The target was a DUF1857-domain-containing protein from the leotiomyceta fungi. Its binding site combined one face of a helix with neighbouring loops and a small part of a strand, and the binder was a 64-residue helical minibinder.

Target sequence: MTKPTPSNNLAYTAPINPPSASPKLSTAQIWRGLELKIRAGQDFVGGALLSTDIISESQDDQGRPVTVREVVFRDGNRRVRETCVAFKPMKVEFHQPDGSKVQNVISQGAGEEGVDLYMTYTFEWLHPECEGAQKELEEKRRKETQVAKMAVEETIRVMREMVRDGRIK

Starting binder sequence: QRTLLEEIRDKLDKLVAKLAKSGDPAASAAKLADFRKRSILKLKLFASPADVAAFKAYFKSKTQ

Predicted structure:
């Protein structure tokens, strides 16, 4: 049995429409926000990305929209080509060449239908550079956990601003 | 080649200008406090303690 690649697997969830939220965001508005985020991720994730460049747009075998984009992460100025697959209206998957994967998921909670909505980001970060370096892997996990929280909350805040000012109808 | 600190300073300048037009001091104070909190977190995550300190000084100069 080969050793598994060192990795940090984590997720963060925030409510889209907490009681204080104004305006309330609909599923359609959040989905439009995710479409915009695919094309300009740096505007949504609180400084985690520096830039986004669209390489290609196509469809997969199931007719799902597929966008290949090149993003630059602020950490390390890493240039990464991501394949983004849209599962409208529920999630976007972001696949990295190293096998790392991020998901942006919209879910319905137990409360009012179409209103009690949640955004969850999931992360599977592979860190082969941390082989034999458990302390370094844990340090990365702590930062990745804080970044995950910030990215979800910033995405929701930006989408609400865009609805408020008409950039999302 | 803008740094994160420069980006945040520019956004603060725009926010302050927008709030000057609003005429609601309590709402403005809440928005500024929220902006400060979020900005310090971003600088701690992606920049340096020196950038955090510089931002705190800049924020004070622009809002007081």
């Amino acid at each position: 049995m080969t050793k598994p690649t060192p990795s940090n697997n984590l997720a963060y969830t925030a409510p889209i429409n907490p009681p204080s939220a104004s305006p309330k965001l609909s599923t359609a508005q959040i989905w439009r926000g995710l479409e915009l985020k695919i094309r300009a991720g740096q505007d949504f994730v609180g400084g985690a990305l520096l830039s986004t460049d669209i390489i290609s747009e196509s469809q997969d075998d199931q007719g799902r929209p597929v966008t290949v984009r090149e993003v630059v992460f602020r950490d390390g100025n890493r240039r990464v080509r991501e394949t983004c697959v849209a599962f409208k209206p529920m999630k976007v998957e972001f696949h990295q060449p190293d096998g790392s994967k991020v998901q942006n998921v919209i879910s319905q909670g137990a409360g009012e239908e179409g209103v009690d909505l949640y955004m969850t980001y999931t992360f599977e970060w592979l860190h082969p550079e941390c082989e034999g370096a458990q302390k370094e892997l844990e340090e990365k996990r702590r930062k990745e956990t804080q970044v995950a929280k910030m990215a979800v909350e910033e995405t929701i805040r930006v989408m609400r601003e865009m609805v408020r000012d008409g950039r999302i109808k | 080649q803008r740094t994160l600190l420069e980006e945040i300073r520019d956004k603060l300048d725009k926010l302050v200008a927008k709030l000057a037009k609003s005429g609601d001091p309590a709402a403005s104070a809440a928005k500024l406090a929220d902006f400060r909190k979020r900005s310090i977190l971003k600088l701690k995550l992606f920049a340096s303690p020196a950038d955090v300190a510089a931002f705190k000084a800049y924020f004070k100069s622009k809002t007081q």

All structures and binding effects described here were model predictions, and experiments might show something different.

In the starting design, binder L4 and E7 in helix 1 met target loop residue R74, E7 through a salt bridge. Binder helix 2 presented R38, L41, K42, L45 and F46 to the target helix, between K143 and R157, and to the adjacent loops. Each variant was made from the running best, initially this design, and compared with it.

## Variant 1: L4V

The helix 1 swap L4V ranked worse than the starting design. Valine still touched target R74, as leucine had, but binder F46 lost its contacts with target G47 and R74, while binder K42 gained one with target M150. The shorter side chain may have altered how helix 2 sat against the loops.

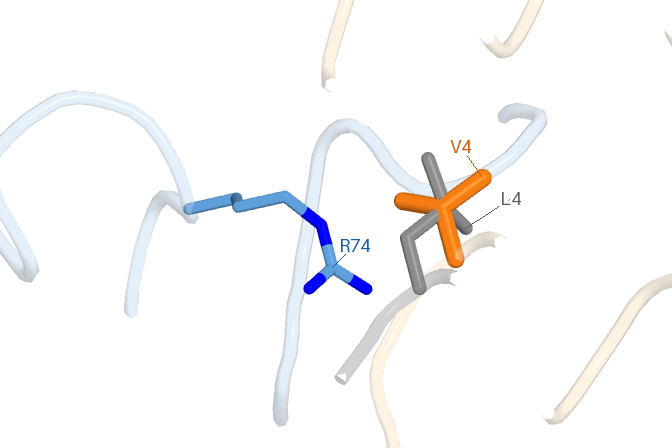
L4V is shown beside target R74, with the old side chain gray, the new one orange and target residues blue, as in all close-ups. Here and below, any dashes link polar atoms that lie close in one sampled model; a bond that most other predictions lack is treated as absent in the text.

## Variant 2: L45Q

L45Q, in helix 2, was predicted to diminish binding greatly. Leucine had rested against target Q146, V147 and M150 and made a backbone hydrogen bond to target K143. With glutamine, the binder could not be placed reliably. A polar amide was probably a poor match for this largely nonpolar patch of the target helix.

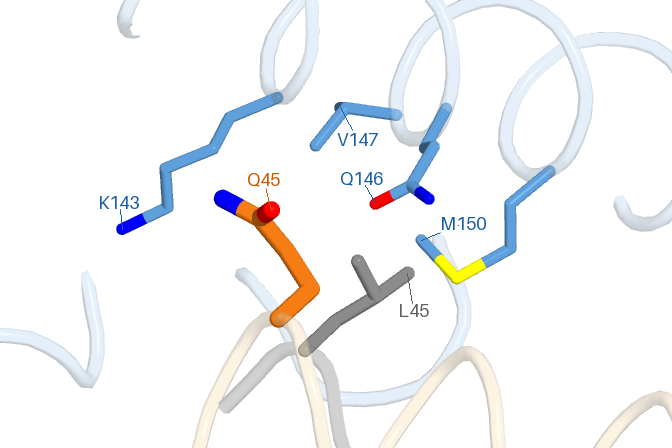
L45Q is shown with target K143, Q146, V147 and M150.

## Variant 3: L4I

With L4I, the design ranked worse than the running best. Isoleucine matches leucine in size and hydrophobicity but branches closer to the backbone, and it retained the contact with target R74. The contacts therefore did not explain the result, although isoleucine and valine are both generally less favourable than leucine in a helix.

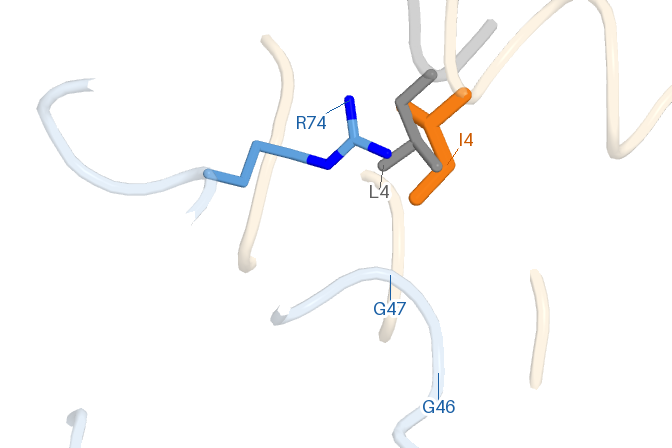
L4I is shown near target G46, G47 and R74.

## Variant 4: F46K

F46K ranked far worse. The phenylalanine in helix 2 had bridged the site, touching target G47, A48 and R74 in the loops and V147 and M150 in the helix. The lysine variant had no dependable binding geometry. Losing the broad ring and bringing a positive charge near target R74 could both have contributed.

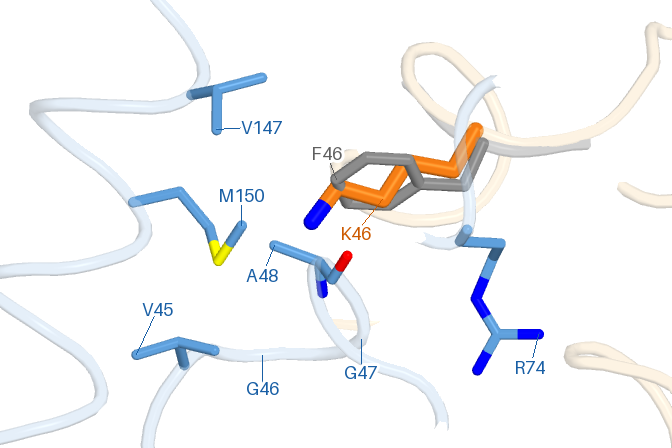
The F46K variant is laid onto the earlier design's pose, with target residues including G47, A48, R74, V147 and M150.

## Variant 5: L45Y

The swap L45Y was predicted to diminish binding sharply. Leucine's fit against target Q146, V147 and M150 gave way to an uncertain placement of the binder. Tyrosine offers ample nonpolar surface, but its rigid, hydroxyl-tipped ring may have been too bulky for this spot on the target helix.

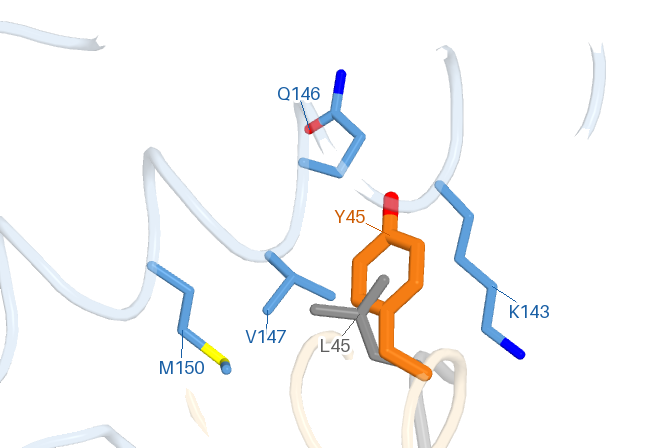
L45Y appears alongside target K143, Q146, V147 and M150.

## Variant 6: L45M

L45M ranked far worse than the running best. Methionine preserved the hydrophobic character of the side chain facing target V147 and M150, yet no trustworthy arrangement of the complex emerged. Hydrophobicity alone thus seemed insufficient, and leucine's compact, branched shape probably mattered as well.

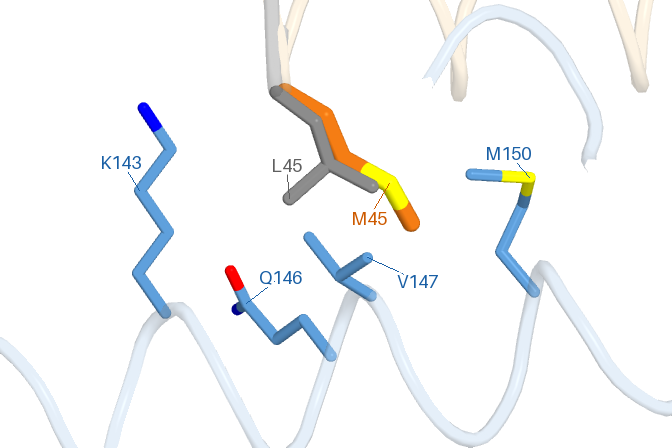
L45M is drawn with target K143, Q146, V147 and M150.

## Variant 7: R38W

In helix 2, R38W was predicted to diminish binding. Arginine had formed a salt bridge with target E154 and lain against target R157, despite their like charges. Tryptophan instead touched target M150 and E153. This new packing apparently did not make up for the interactions that arginine had supplied.

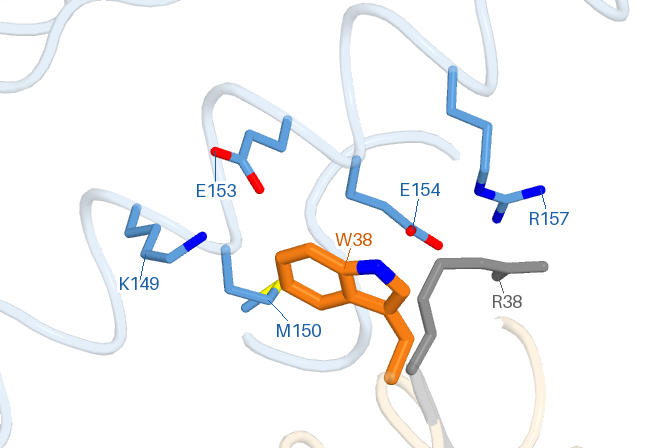
R38W is shown among target K149, M150, E153, E154 and R157.

## Variant 8: R38Q

The R38Q variant ranked worse. Glutamine kept the contact with target R157 and removed the close approach of like charges, but it gave up the salt bridge to target E154. This suggested that, at binder position 38, attraction to the glutamate outweighed any repulsion from the target arginine.

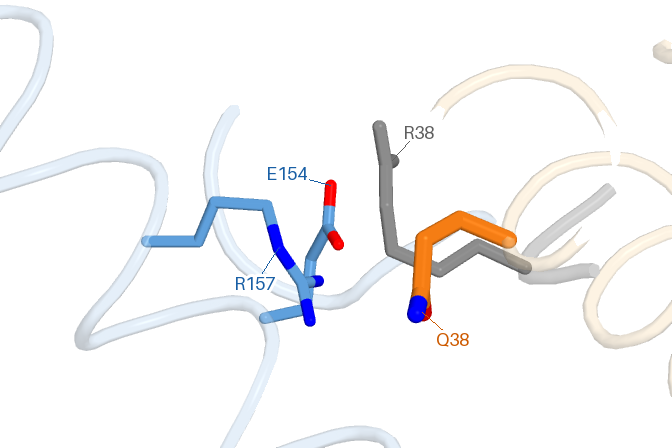
R38Q is shown with target E154 and R157.

## Variant 9: L45R

L45R was predicted to diminish binding by a large margin. The binder's position became too uncertain to assign contacts to the arginine. A long, charged side chain was presumably ill suited to the surface of target V147 and M150 that leucine had covered, particularly with the positive target K143 nearby.

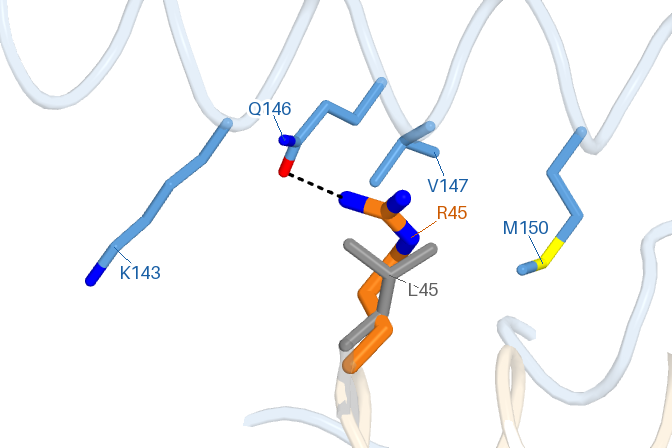
L45R appears with target K143, Q146, V147 and M150.

## Variant 10: F46Y

F46Y ranked worse than the running best. Tyrosine maintained the contacts with target G47, A48, R74 and M150 but lost the one with V147. The aromatic ring seemed to preserve most of the fit, while the added hydroxyl may have shifted it or been costly to shield from water.

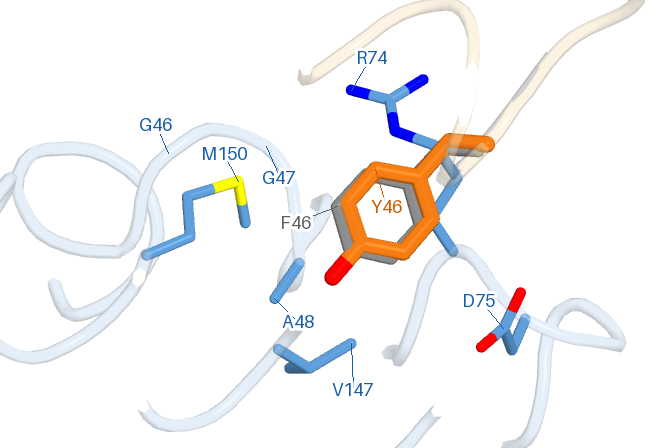
F46Y is shown with target G46, G47, A48, R74, D75, V147 and M150.

## Variant 11: F46R

With F46R, the design ranked far worse. Whereas phenylalanine had nestled between the target loops and helix, arginine left the binder without a well-defined placement. Its guanidinium group is flat but positively charged, and was probably a poor substitute for a nonpolar ring between target R74, V147 and M150.

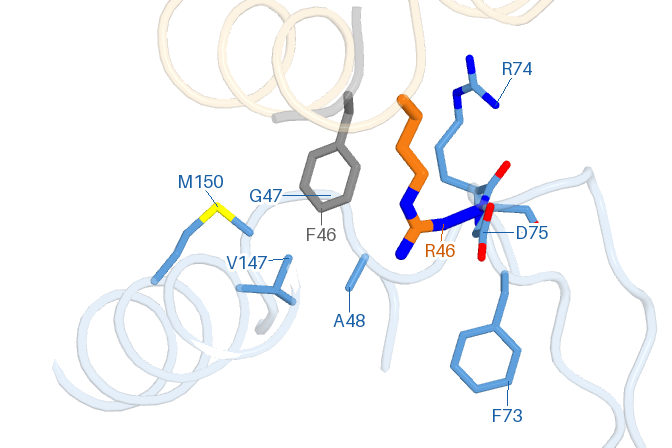
F46R is drawn among target G47, A48, F73, R74, D75, V147 and M150.

## Variant 12: L4F

L4F was predicted to boost binding, and this variant replaced the starting design as the running best. Phenylalanine kept leucine's contact with target R74 and also reached target G47. Glycine leaves the loop backbone accessible, so the larger, flat ring plausibly covered surface that leucine could not. The swap was carried forward.

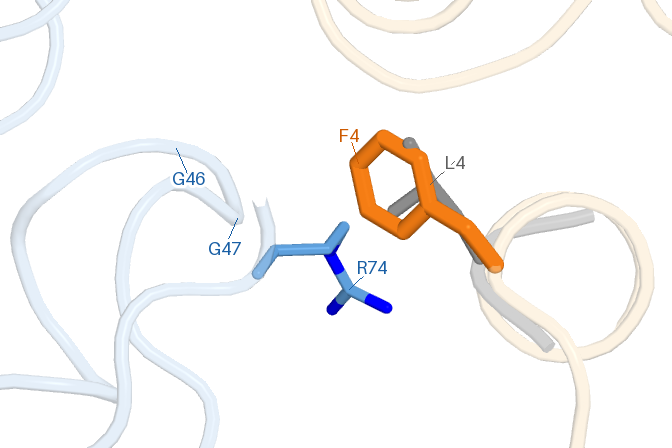
L4F is shown near target G46, G47 and R74.

## Variant 13: L41D

L41D ranked about level with the running best and was not retained. Leucine in helix 2 had touched target M150, whereas aspartate made no persistent contact with the target. Tolerance of so different a side chain suggested that binder L41 contributed little, perhaps because binder L45 and F46 also covered that methionine.

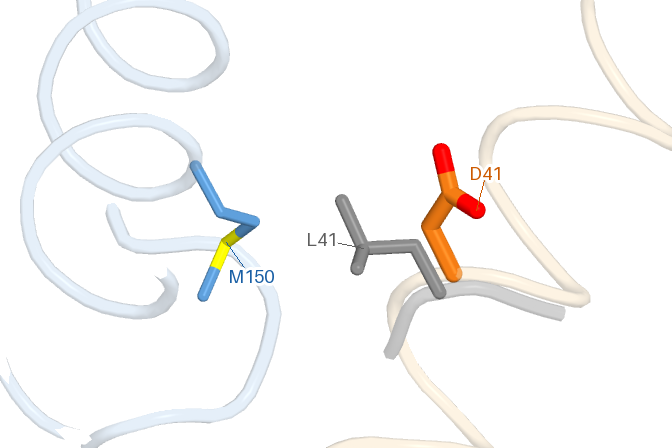
L41D is shown beside target M150.

## Variant 14: F4K

F4K ranked far worse than the running best. The ring had lain against target G47 and R74, and with lysine in its place the complex could not be modelled with confidence. Loss of that packing, together with a positive charge facing target R74, was a likely cause. Binder F4 was kept.

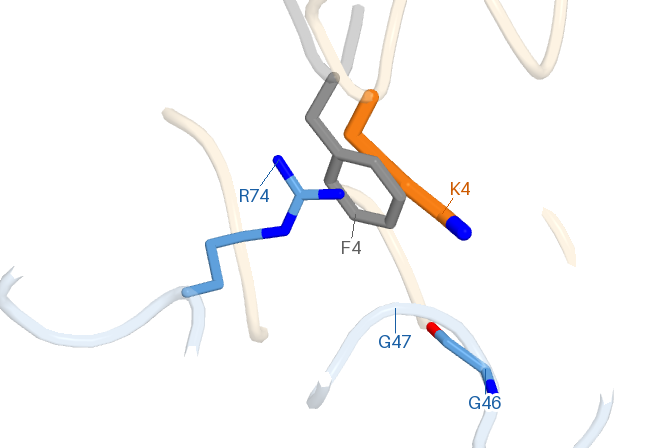
F4K appears with target G46, G47 and R74.

## Variant 15: R38N

The swap R38N was predicted to diminish binding. Arginine had engaged target E154 and R157, but the short, neutral asparagine had no lasting contact with the target. Binder K42 also stopped packing against target E154. As with tryptophan and glutamine, the result was consistent with a need for arginine's reach and charge at this position.

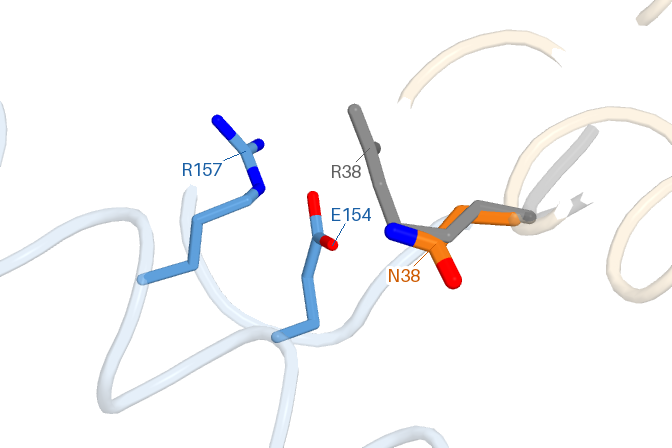
R38N is drawn with target E154 and R157.

## Variant 16: K42Q

K42Q, in helix 2, ranked better and became the running best. Lysine had touched target G46 and E154 and formed a salt bridge with the latter, but it also sat close to the positive target R157. Glutamine kept the contact with target G46 and met target M150 in place of E154. Relief of repulsion and the new packing may have outweighed the lost salt bridge, especially as binder R38 still paired with target E154.

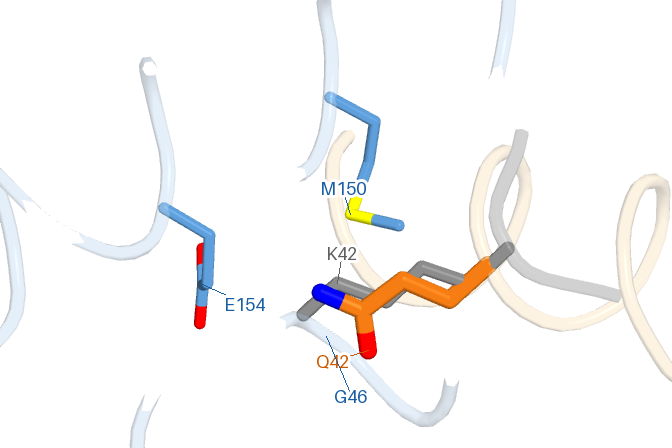
K42Q is shown with target G46, M150 and E154.

## The final design and what the predictions favoured

The best design overall carried L4F/K42Q. It ranked far better than the starting design, and its interface was predicted with confidence.

Final binder sequence: QRTFLEEIRDKLDKLVAKLAKSGDPAASAAKLADFRKRSILQLKLFASPADVAAFKAYFKSKTQ

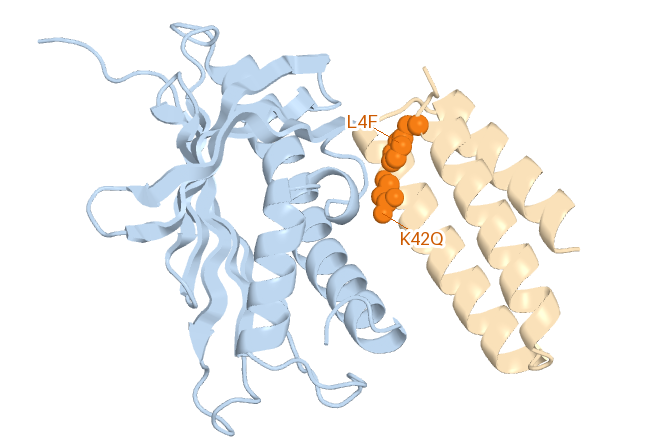
The whole final complex is shown with the target pale blue, the binder pale orange and the side chains that differ from the start as orange spheres.

The predictions favoured a closely fitted nonpolar centre on binder helix 2. Position 45 did best with leucine against target Q146, V147 and M150, since glutamine, tyrosine, arginine and even methionine all ranked far worse. Position 46 did best with phenylalanine spanning the target helix and loops, and tyrosine was a smaller setback there than lysine or arginine. On helix 1, position 4 favoured phenylalanine against target G47 and R74, next to the salt bridge from binder E7, which was never varied.

Around this centre, the preferred charge depended on position. Binder position 38 favoured an arginine that could reach target E154, whereas position 42 did better with neutral glutamine against target G46 and M150 than with lysine. Position 41 appeared permissive, although only aspartate was tried. The predictions argued against positive side chains at binder positions 4, 45 and 46, against valine or isoleucine at position 4, and against giving up the salt bridge from binder R38.